Client: Which surface of the putative bacterial HTH-type transcriptional regulator YbaQ does this nanobody cover?

The target sequence: MKPLALSSGHLAHAINVTPAHMNEIINEKRGITAQTALRLATYFGTDAESWMNLQQNYDLECARRALRAELGHIHPHTL

The starting nanobody: EVQLVESGGGVVQPGGSLRLSCAASGFSFRFYAMYWYRQAAGIERELIASIDIFGRTNYVDSVKGRFTISRDNSENTMYLQMNSLRAEDTGLYYCARDRFLHFFLDEVPDPDDLYWGQGTLVTVSS

Backbone model:
């Protein structure tokens, strides 16, 4: 039995977005929006929040690395 | 092209710790489930830990509670934190990615369908 190959084109078709839209998401040129998260959640039988968290965590990790020096100059509010 | 480069192996005493890294390139790392395998001399590679795109994990019983798999999608890197190491943990450790787009841990990958790293040697000696 052959494993199911899941391509970006197959996924795009399955969730009714264009192949270009899906390719941009997979190649990290476009973020996962709430609408896309709902489509992915419906197709895979997962919650949409997991897809949104995937995007949010990625964005924060990238921003944290890019801003490390600048954030070190911001002084936490203690009062 | 798809590359997986393991590092962090070495010689440690029983009870010691090591942290392995798998640097990935040539693909959109955050959209693939990732795997750690190990191979003792004369034995087939065995799956020991896996992590899906959401950070959910699975472990074989022999490493549960001692090993922790994690991933950093901004650095395209997977990790294996190994604690309380034992002599039977000695072997080559490989990271692997499914050849197919595979988001979840619902399927056990066919070893013939994996991209493999070169391996990093872990030696636990008394």
């Amino acid at each position: 039995m052959k494993p199911l190959a899941l391509s970006s084109g197959h996924l795009a078709h399955a969730i009714n977005v264009t192949p270009a839209h899906m390719n941009e998401i997979i190649n990290e040129k476009r973020g996962i929006t709430a609408q896309t998260a709902l489509r992915l959640a419906t197709y895979f039988g997962t919650d949409a929040e997991s897809w949104m968290n995937l995007q949010q965590n990625y964005d924060l990790e990238c921003a944290r690395r890019a801003l490390r020096a600048e954030l070190g100059h911001i002084h936490p509010h203690t009062l | 092209e798809v590359q997986l480069v393991e590092s962090g192996g070495g010689v440690v005493q029983p009870g010691g710790s090591l942290r392995l890294s798998c640097a990935a390139s040539g693909f959109s790392f955050r959209f693939y489930a990732m795997y750690w395998y190990r191979q003792a001399a004369g034995i087939e590679r065995e799956l020991i830990a896996s992590i899906d795109i959401f950070g959910r994990t699975n472990y074989v019983d022999s490493v549960k509670g001692r090993f922790t798999i994690s991933r950093d999608n901004s650095e395209n890197t997977m990790y294996l934190q190994m604690n309380s190491l034992r002599a039977e943990d000695t072997g080559l450790y490989y990271c692997a990615r499914d050849r197919f787009l595979h988001f979840f841990l619902d399927e056990v990958p066919d070893p013939d369908d994996l991209y493999w790293g070169q391996g990093t040697l872990v030696t636990v000696s008394s």

Consultant: It covers a patch formed by several helices and nearby loops, including the target's N-terminal stretch. All structures and binding outcomes here are computed estimates, and none has been measured. Numbering is sequential along each chain and follows no antibody scheme.

Client: What does S28->K + F104->T, in the binder's CDR1 and CDR3, do to the start?

Consultant: The start has no reliable modelled placement on the target, so neither old residue has assignable contacts. Predicted affinity decreases. The variant's placement is uncertain too, which leaves the loss unexplained.

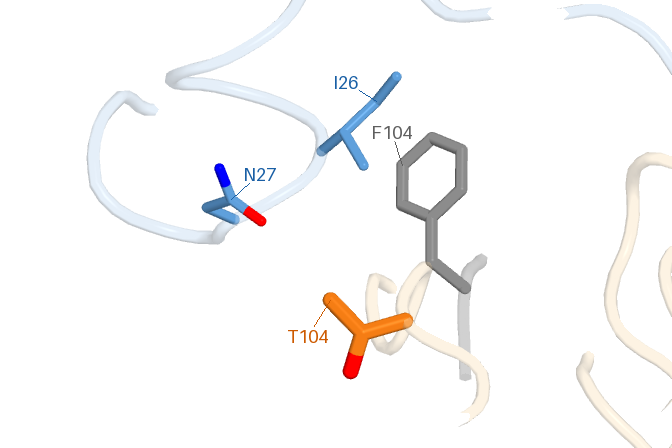
F104->T near target I26 and N27, with the old binder laid onto the new pose, the old side chain gray, the new one orange and target residues blue. In every panel, a dashed line is a polar contact in that particular model; the text goes by what most predictions agree on, which may be fewer bonds.

Client: And F54->Y + F100->M, in CDR2 and CDR3?

Consultant: Neither phenylalanine has known partners in the start. This pair also decreases predicted affinity. It adds a hydroxyl to one ring and replaces the other with a flexible chain, but no dependable pose shows which matters.

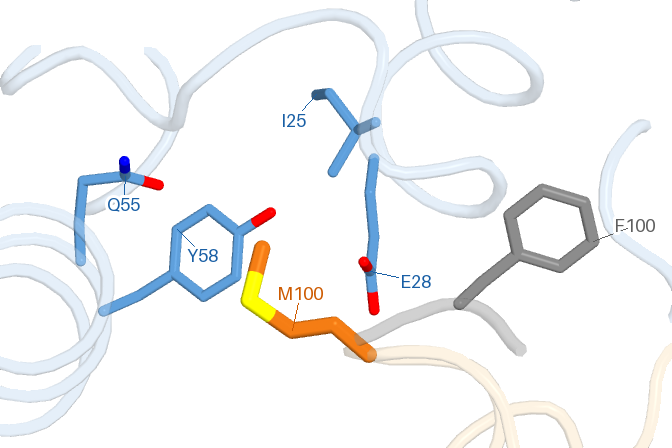
F100->M with target I25, E28, Q55 and Y58, the old binder laid onto the new pose.

Client: How about S28->T alone?

Consultant: The serine's contacts are unresolved, and predicted affinity decreases with threonine. It keeps the hydroxyl and adds a methyl, but where either sits is unclear.

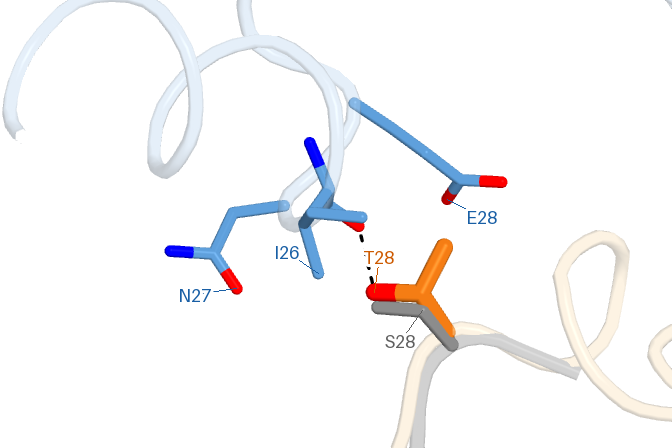
S28->T beside target I26, N27 and E28.

Client: What about R30->F + F103->I, in CDR1 and CDR3?

Consultant: Again the old contacts are unknown, and the result is a decrease in predicted affinity. Without a credible pose, I cannot say whether trading a charge for a ring or shrinking F103 is responsible.

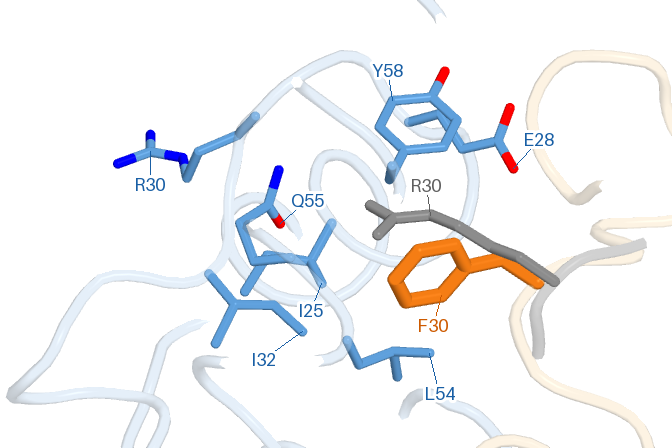
Binder R30->F among target residues including E28, L54, Q55 and Y58.

Client: What does F54->L give?

Consultant: The ring has no defined neighbours here, and replacing it decreases predicted affinity. The pose stays uncertain, though the result hints that hydrophobicity alone is insufficient at this position.

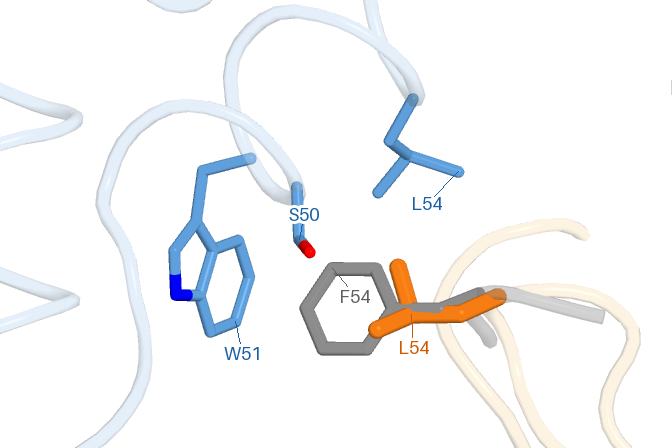
F54->L with target S50, W51 and L54.

Client: And E107->T, in CDR3?

Consultant: The glutamate has no contacts I can trust. Predicted affinity increases, and this design replaces the start as the running best. The binder now takes a defined pose, with T107 against target P3. A small, uncharged side chain probably suits the nonpolar proline better than a carboxylate does.

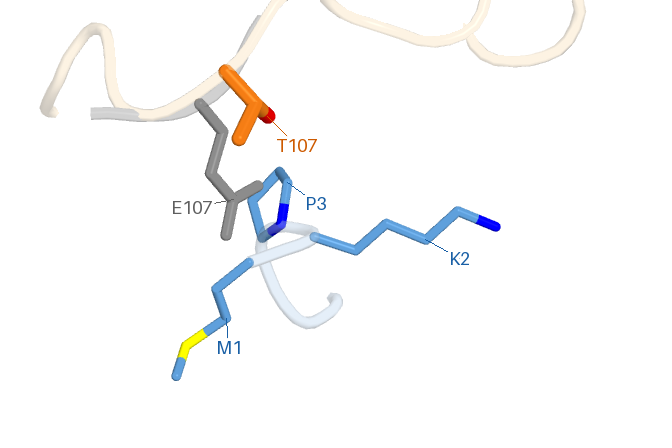
E107->T beside target M1, K2 and P3.

Client: Keeping T107, what happens with R30->M + F100->Y?

Consultant: Binder R30 forms a salt bridge with target E28, hydrogen bonds to Q55 and lies against Y58, while binder F100 touches target A5. There is a large increase in predicted affinity, so both mutations join the running best. M30 rests on target E28, L54 and Y58, and Y100 still meets A5. Methionine may add useful nonpolar contact, or tyrosine may suit a partly exposed site, but this design cannot separate them.

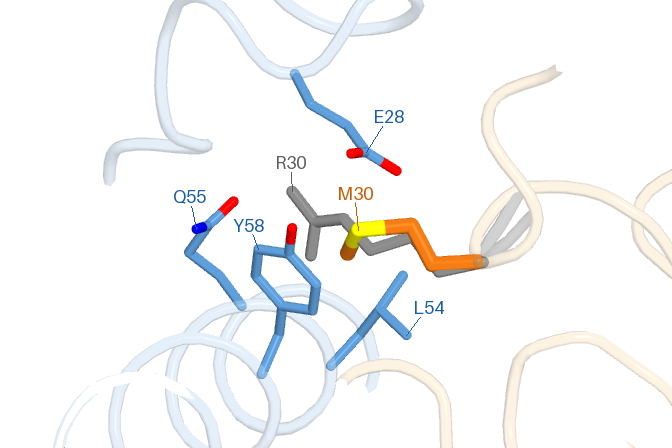
R30->M with target E28, L54, Q55 and Y58.

Client: From there, what about S28->W + M30->I?

Consultant: S28 hydrogen bonds to the backbone of target I26 and touches E28, and M30 meets target E28, L54 and Y58. Predicted affinity decreases sharply. W28 reaches target I25, E28, Q55 and Y58, with a hydrogen bond to E28, while I30 keeps only L54 and Y58. Binder L101 gains a backbone hydrogen bond with target L6 and contact with S8. However, binder F31 loses target L54, and binder F103 loses target I26. The pair may shift the binder enough to unseat those rings.

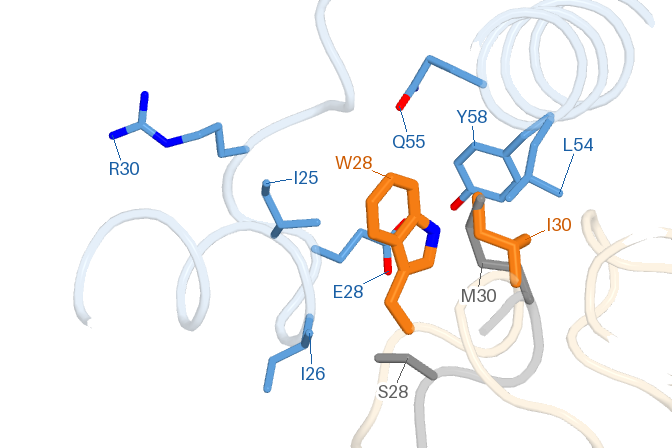
S28->W + M30->I among target residues including I25, I26, E28, L54 and Y58.

Client: What does F103->I do on its own?

Consultant: F103 sits among target L11, I26, F44 and W51. The decrease in predicted affinity is large, and the binder no longer has a reliable placement. Isoleucine likely lacks the reach and flat face to fill this hydrophobic cluster.

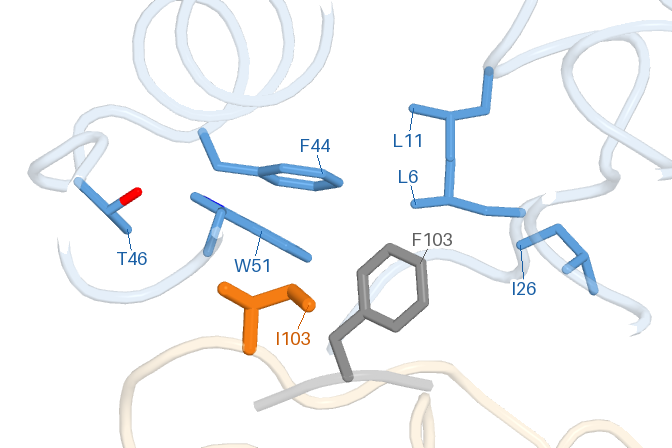
F103->I among target residues including L11, I26, F44 and W51.

Client: And F54->I + D98->G?

Consultant: F54 lies across target T46, S50, W51 and L54, whereas D98 in CDR3 only grazes target P3. Predicted affinity decreases greatly, with no convincing pose left. Losing the ring could cost packing, and glycine could loosen CDR3.

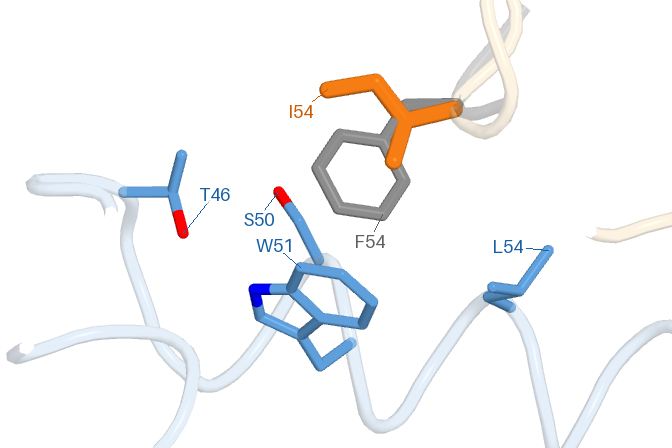
F54->I laid onto the earlier pose, with target T46, S50, W51 and L54.

Client: How does V108->K, in CDR3, fare?

Consultant: V108 just brushes target M1. Predicted affinity is essentially unchanged, so the running best keeps valine. The lysine finds no lasting partner and probably faces solvent, where a charge costs little.

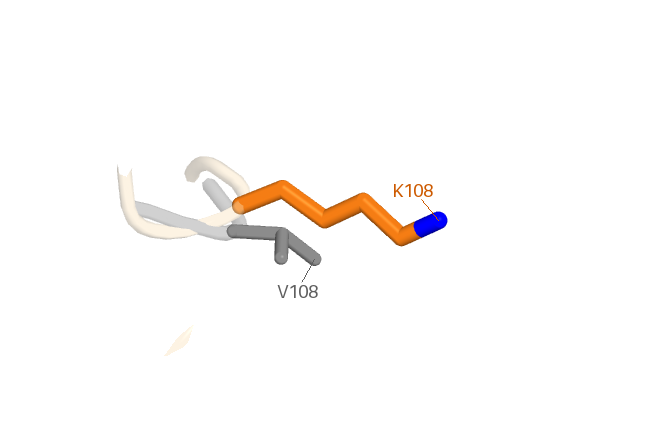
V108->K, with no target residue close enough to draw.

Client: What about M30->L + T107->M?

Consultant: M30 contacts target E28, L54 and Y58, and T107 now only skims target M1 and P3. Predicted affinity stays about level, and neither mutation is kept. L30 retains L54 and Y58, M107 lies along target M1, K2 and P3, and binder N73 picks up target Y58. These changes may cancel, or each may matter little.

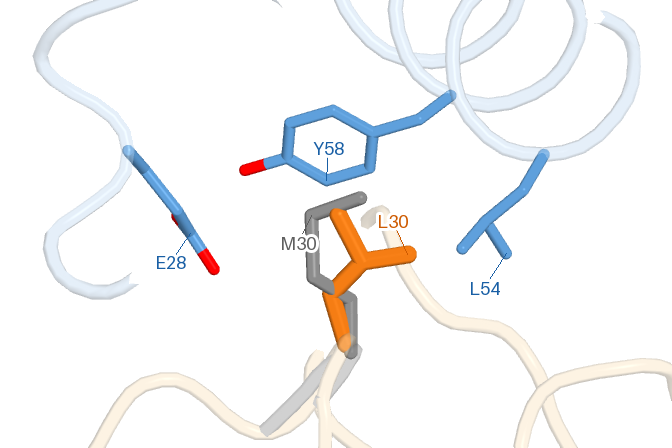
M30->L with target E28, L54 and Y58.

Client: What if F54->I is the only mutation?

Consultant: The ring starts against target T46, S50, W51 and L54. Predicted affinity decreases steeply, even with D98 intact. Isoleucine keeps only S50, and although binder F104 gains target T46, that does not compensate. A short, branched side chain apparently cannot span the surface that the ring covers.

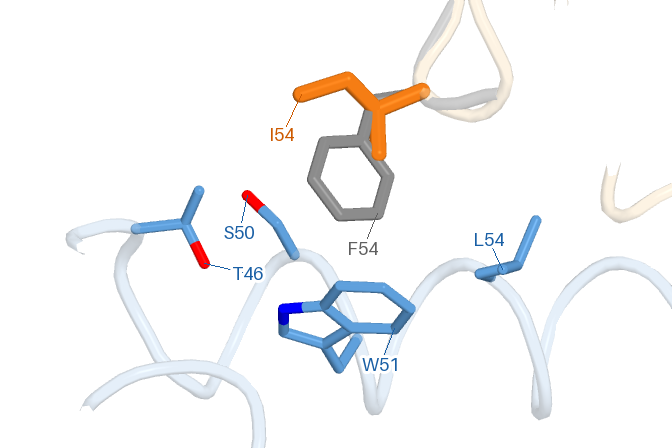
F54->I with target T46, S50, W51 and L54.

Client: And F31->M + I53->W, in CDR1 and CDR2?

Consultant: F31 nestles among target I25, I26, I32 and L54, and I53 leans on target W51. Together the mutations cause a large decrease in predicted affinity, and the pose becomes uncertain. Methionine may underfill the first site, or tryptophan may crowd the second.

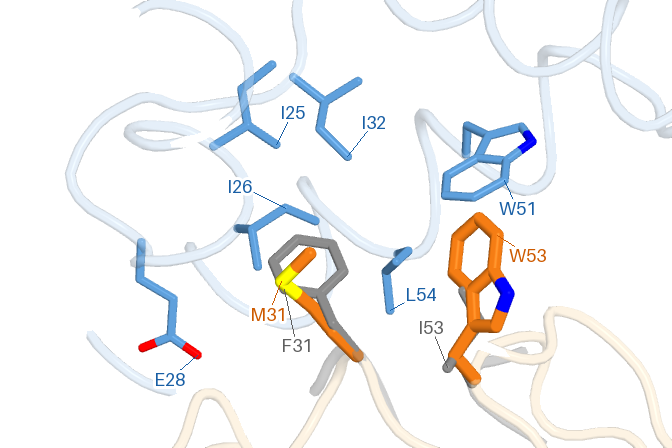
F31->M + I53->W laid onto the earlier pose, with target I25, I26, E28, I32, W51 and L54.

Client: What comes of F29->D + F54->H?

Consultant: F29 in CDR1 hardly reaches target E28, while F54 covers its patch around target W51. Predicted affinity decreases heavily, and no new contacts can be assigned. Histidine may be too polar for that patch. Aspartate could also repel E28 or remove internal support for CDR1.

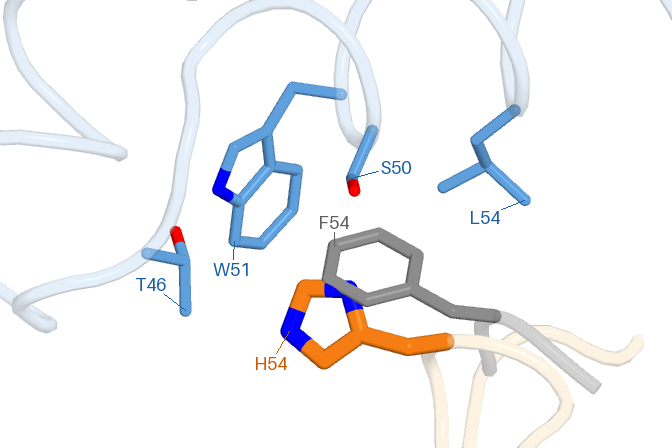
F54->H laid onto the earlier pose, near target T46, S50, W51 and L54.

Client: And F54->Q + F104->Y?

Consultant: Both rings touch target W51, and F104 also meets target F44. This design shows a large decrease in predicted affinity and has no trustworthy pose. Each mutation brings a polar group to a mostly nonpolar surface, where shedding water may go unrewarded, but their shares are unknown.

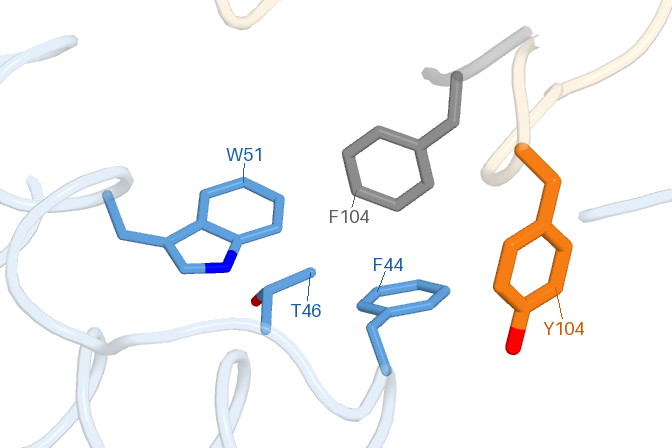
F104->Y laid onto the earlier pose, with target F44, T46 and W51.

Client: What about M30->R + L105->I?

Consultant: M30 rests on target E28, L54 and Y58, and L105 in CDR3 has no persistent contact. Predicted affinity increases, making this the running best. Binder R30 regains its salt bridge with E28 and lies against Y58, while I105 also lacks a steady partner. Binder F104 gains target T46, binder F54 loses target L54, and binder E75 loses target R65.

The salt bridge is a plausible cause, though I105 might help shape CDR3. Since arginine does well here, the earlier gain from R30->M + F100->Y may owe more to the tyrosine, but no design isolates it.

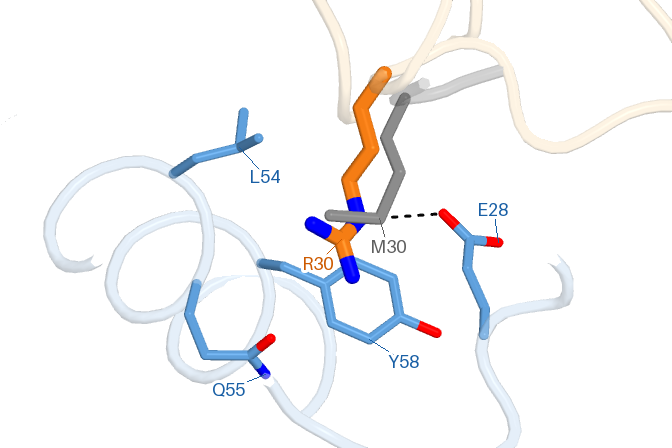
M30->R with target E28, L54, Q55 and Y58.

Client: On that background, what does F54->Y do?

Consultant: F54 now contacts target T46, S50 and W51. Predicted affinity decreases sharply, and the placement turns unreliable. Only a hydroxyl is added, which suggests that the site lacks room or a hydrogen-bond partner at the ring's tip.

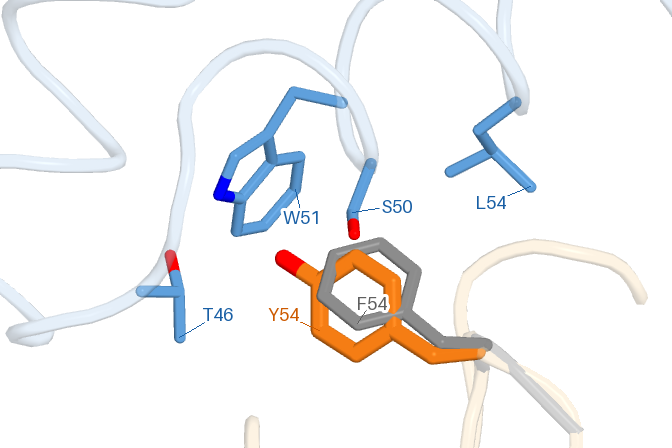
F54->Y laid onto the earlier pose, with target T46, S50, W51 and L54.

Client: Which design is best overall?

Consultant: It is the start with F100->Y + L105->I + E107->T, position 30 having returned to arginine. Its predicted affinity is far above the start's, and its interface is modelled with confidence.

Its sequence: EVQLVESGGGVVQPGGSLRLSCAASGFSFRFYAMYWYRQAAGIERELIASIDIFGRTNYVDSVKGRFTISRDNSENTMYLQMNSLRAEDTGLYYCARDRYLHFFIDTVPDPDDLYWGQGTLVTVSS

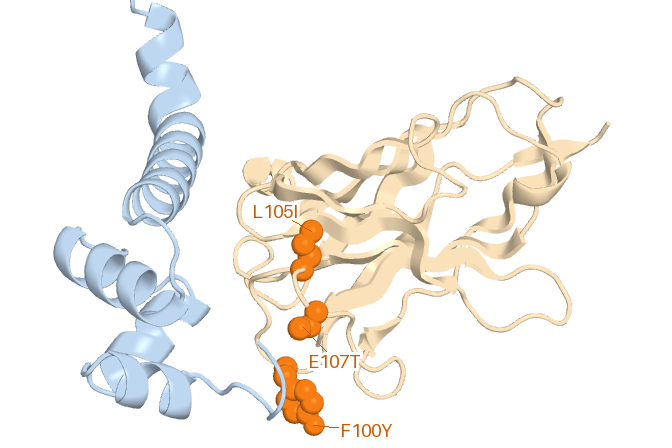
The whole final complex, with the target pale blue, the binder pale orange and side chains that differ from the start as orange spheres.

Client: So what does this target want from a binder?

Consultant: The predictions favor a hydrophobic core built from phenylalanines. Binder F31 covers target I25, I26, I32 and L54, and binder F103 fits among target L11, I26, F44 and W51. Binder I53, F54 and F104 also gather around W51. The evidence is firmest at 54 and 103, where single mutations decrease predicted affinity, while 31, 53 and 104 change only in pairs.

Around that core, the predictions favor well-matched polar groups. The small binder S28 bonds to the backbone of target I26, and binder L101 pairs its backbone with target L6. Binder R30 and D113 form salt bridges with target E28 and K2, respectively, although methionine and leucine also appear workable at 30. Binder Y100 touches target A5, and framework S74 touches target E61. An uncharged residue is preferred to glutamate at 107, while 108 tolerates lysine.

They argue against aliphatic or polar replacements at 54, even tyrosine, against trading the ring at 103 for isoleucine, and probably against bulk at 28. Extra contacts at the rim are unlikely to repay any disturbance of the aromatic core.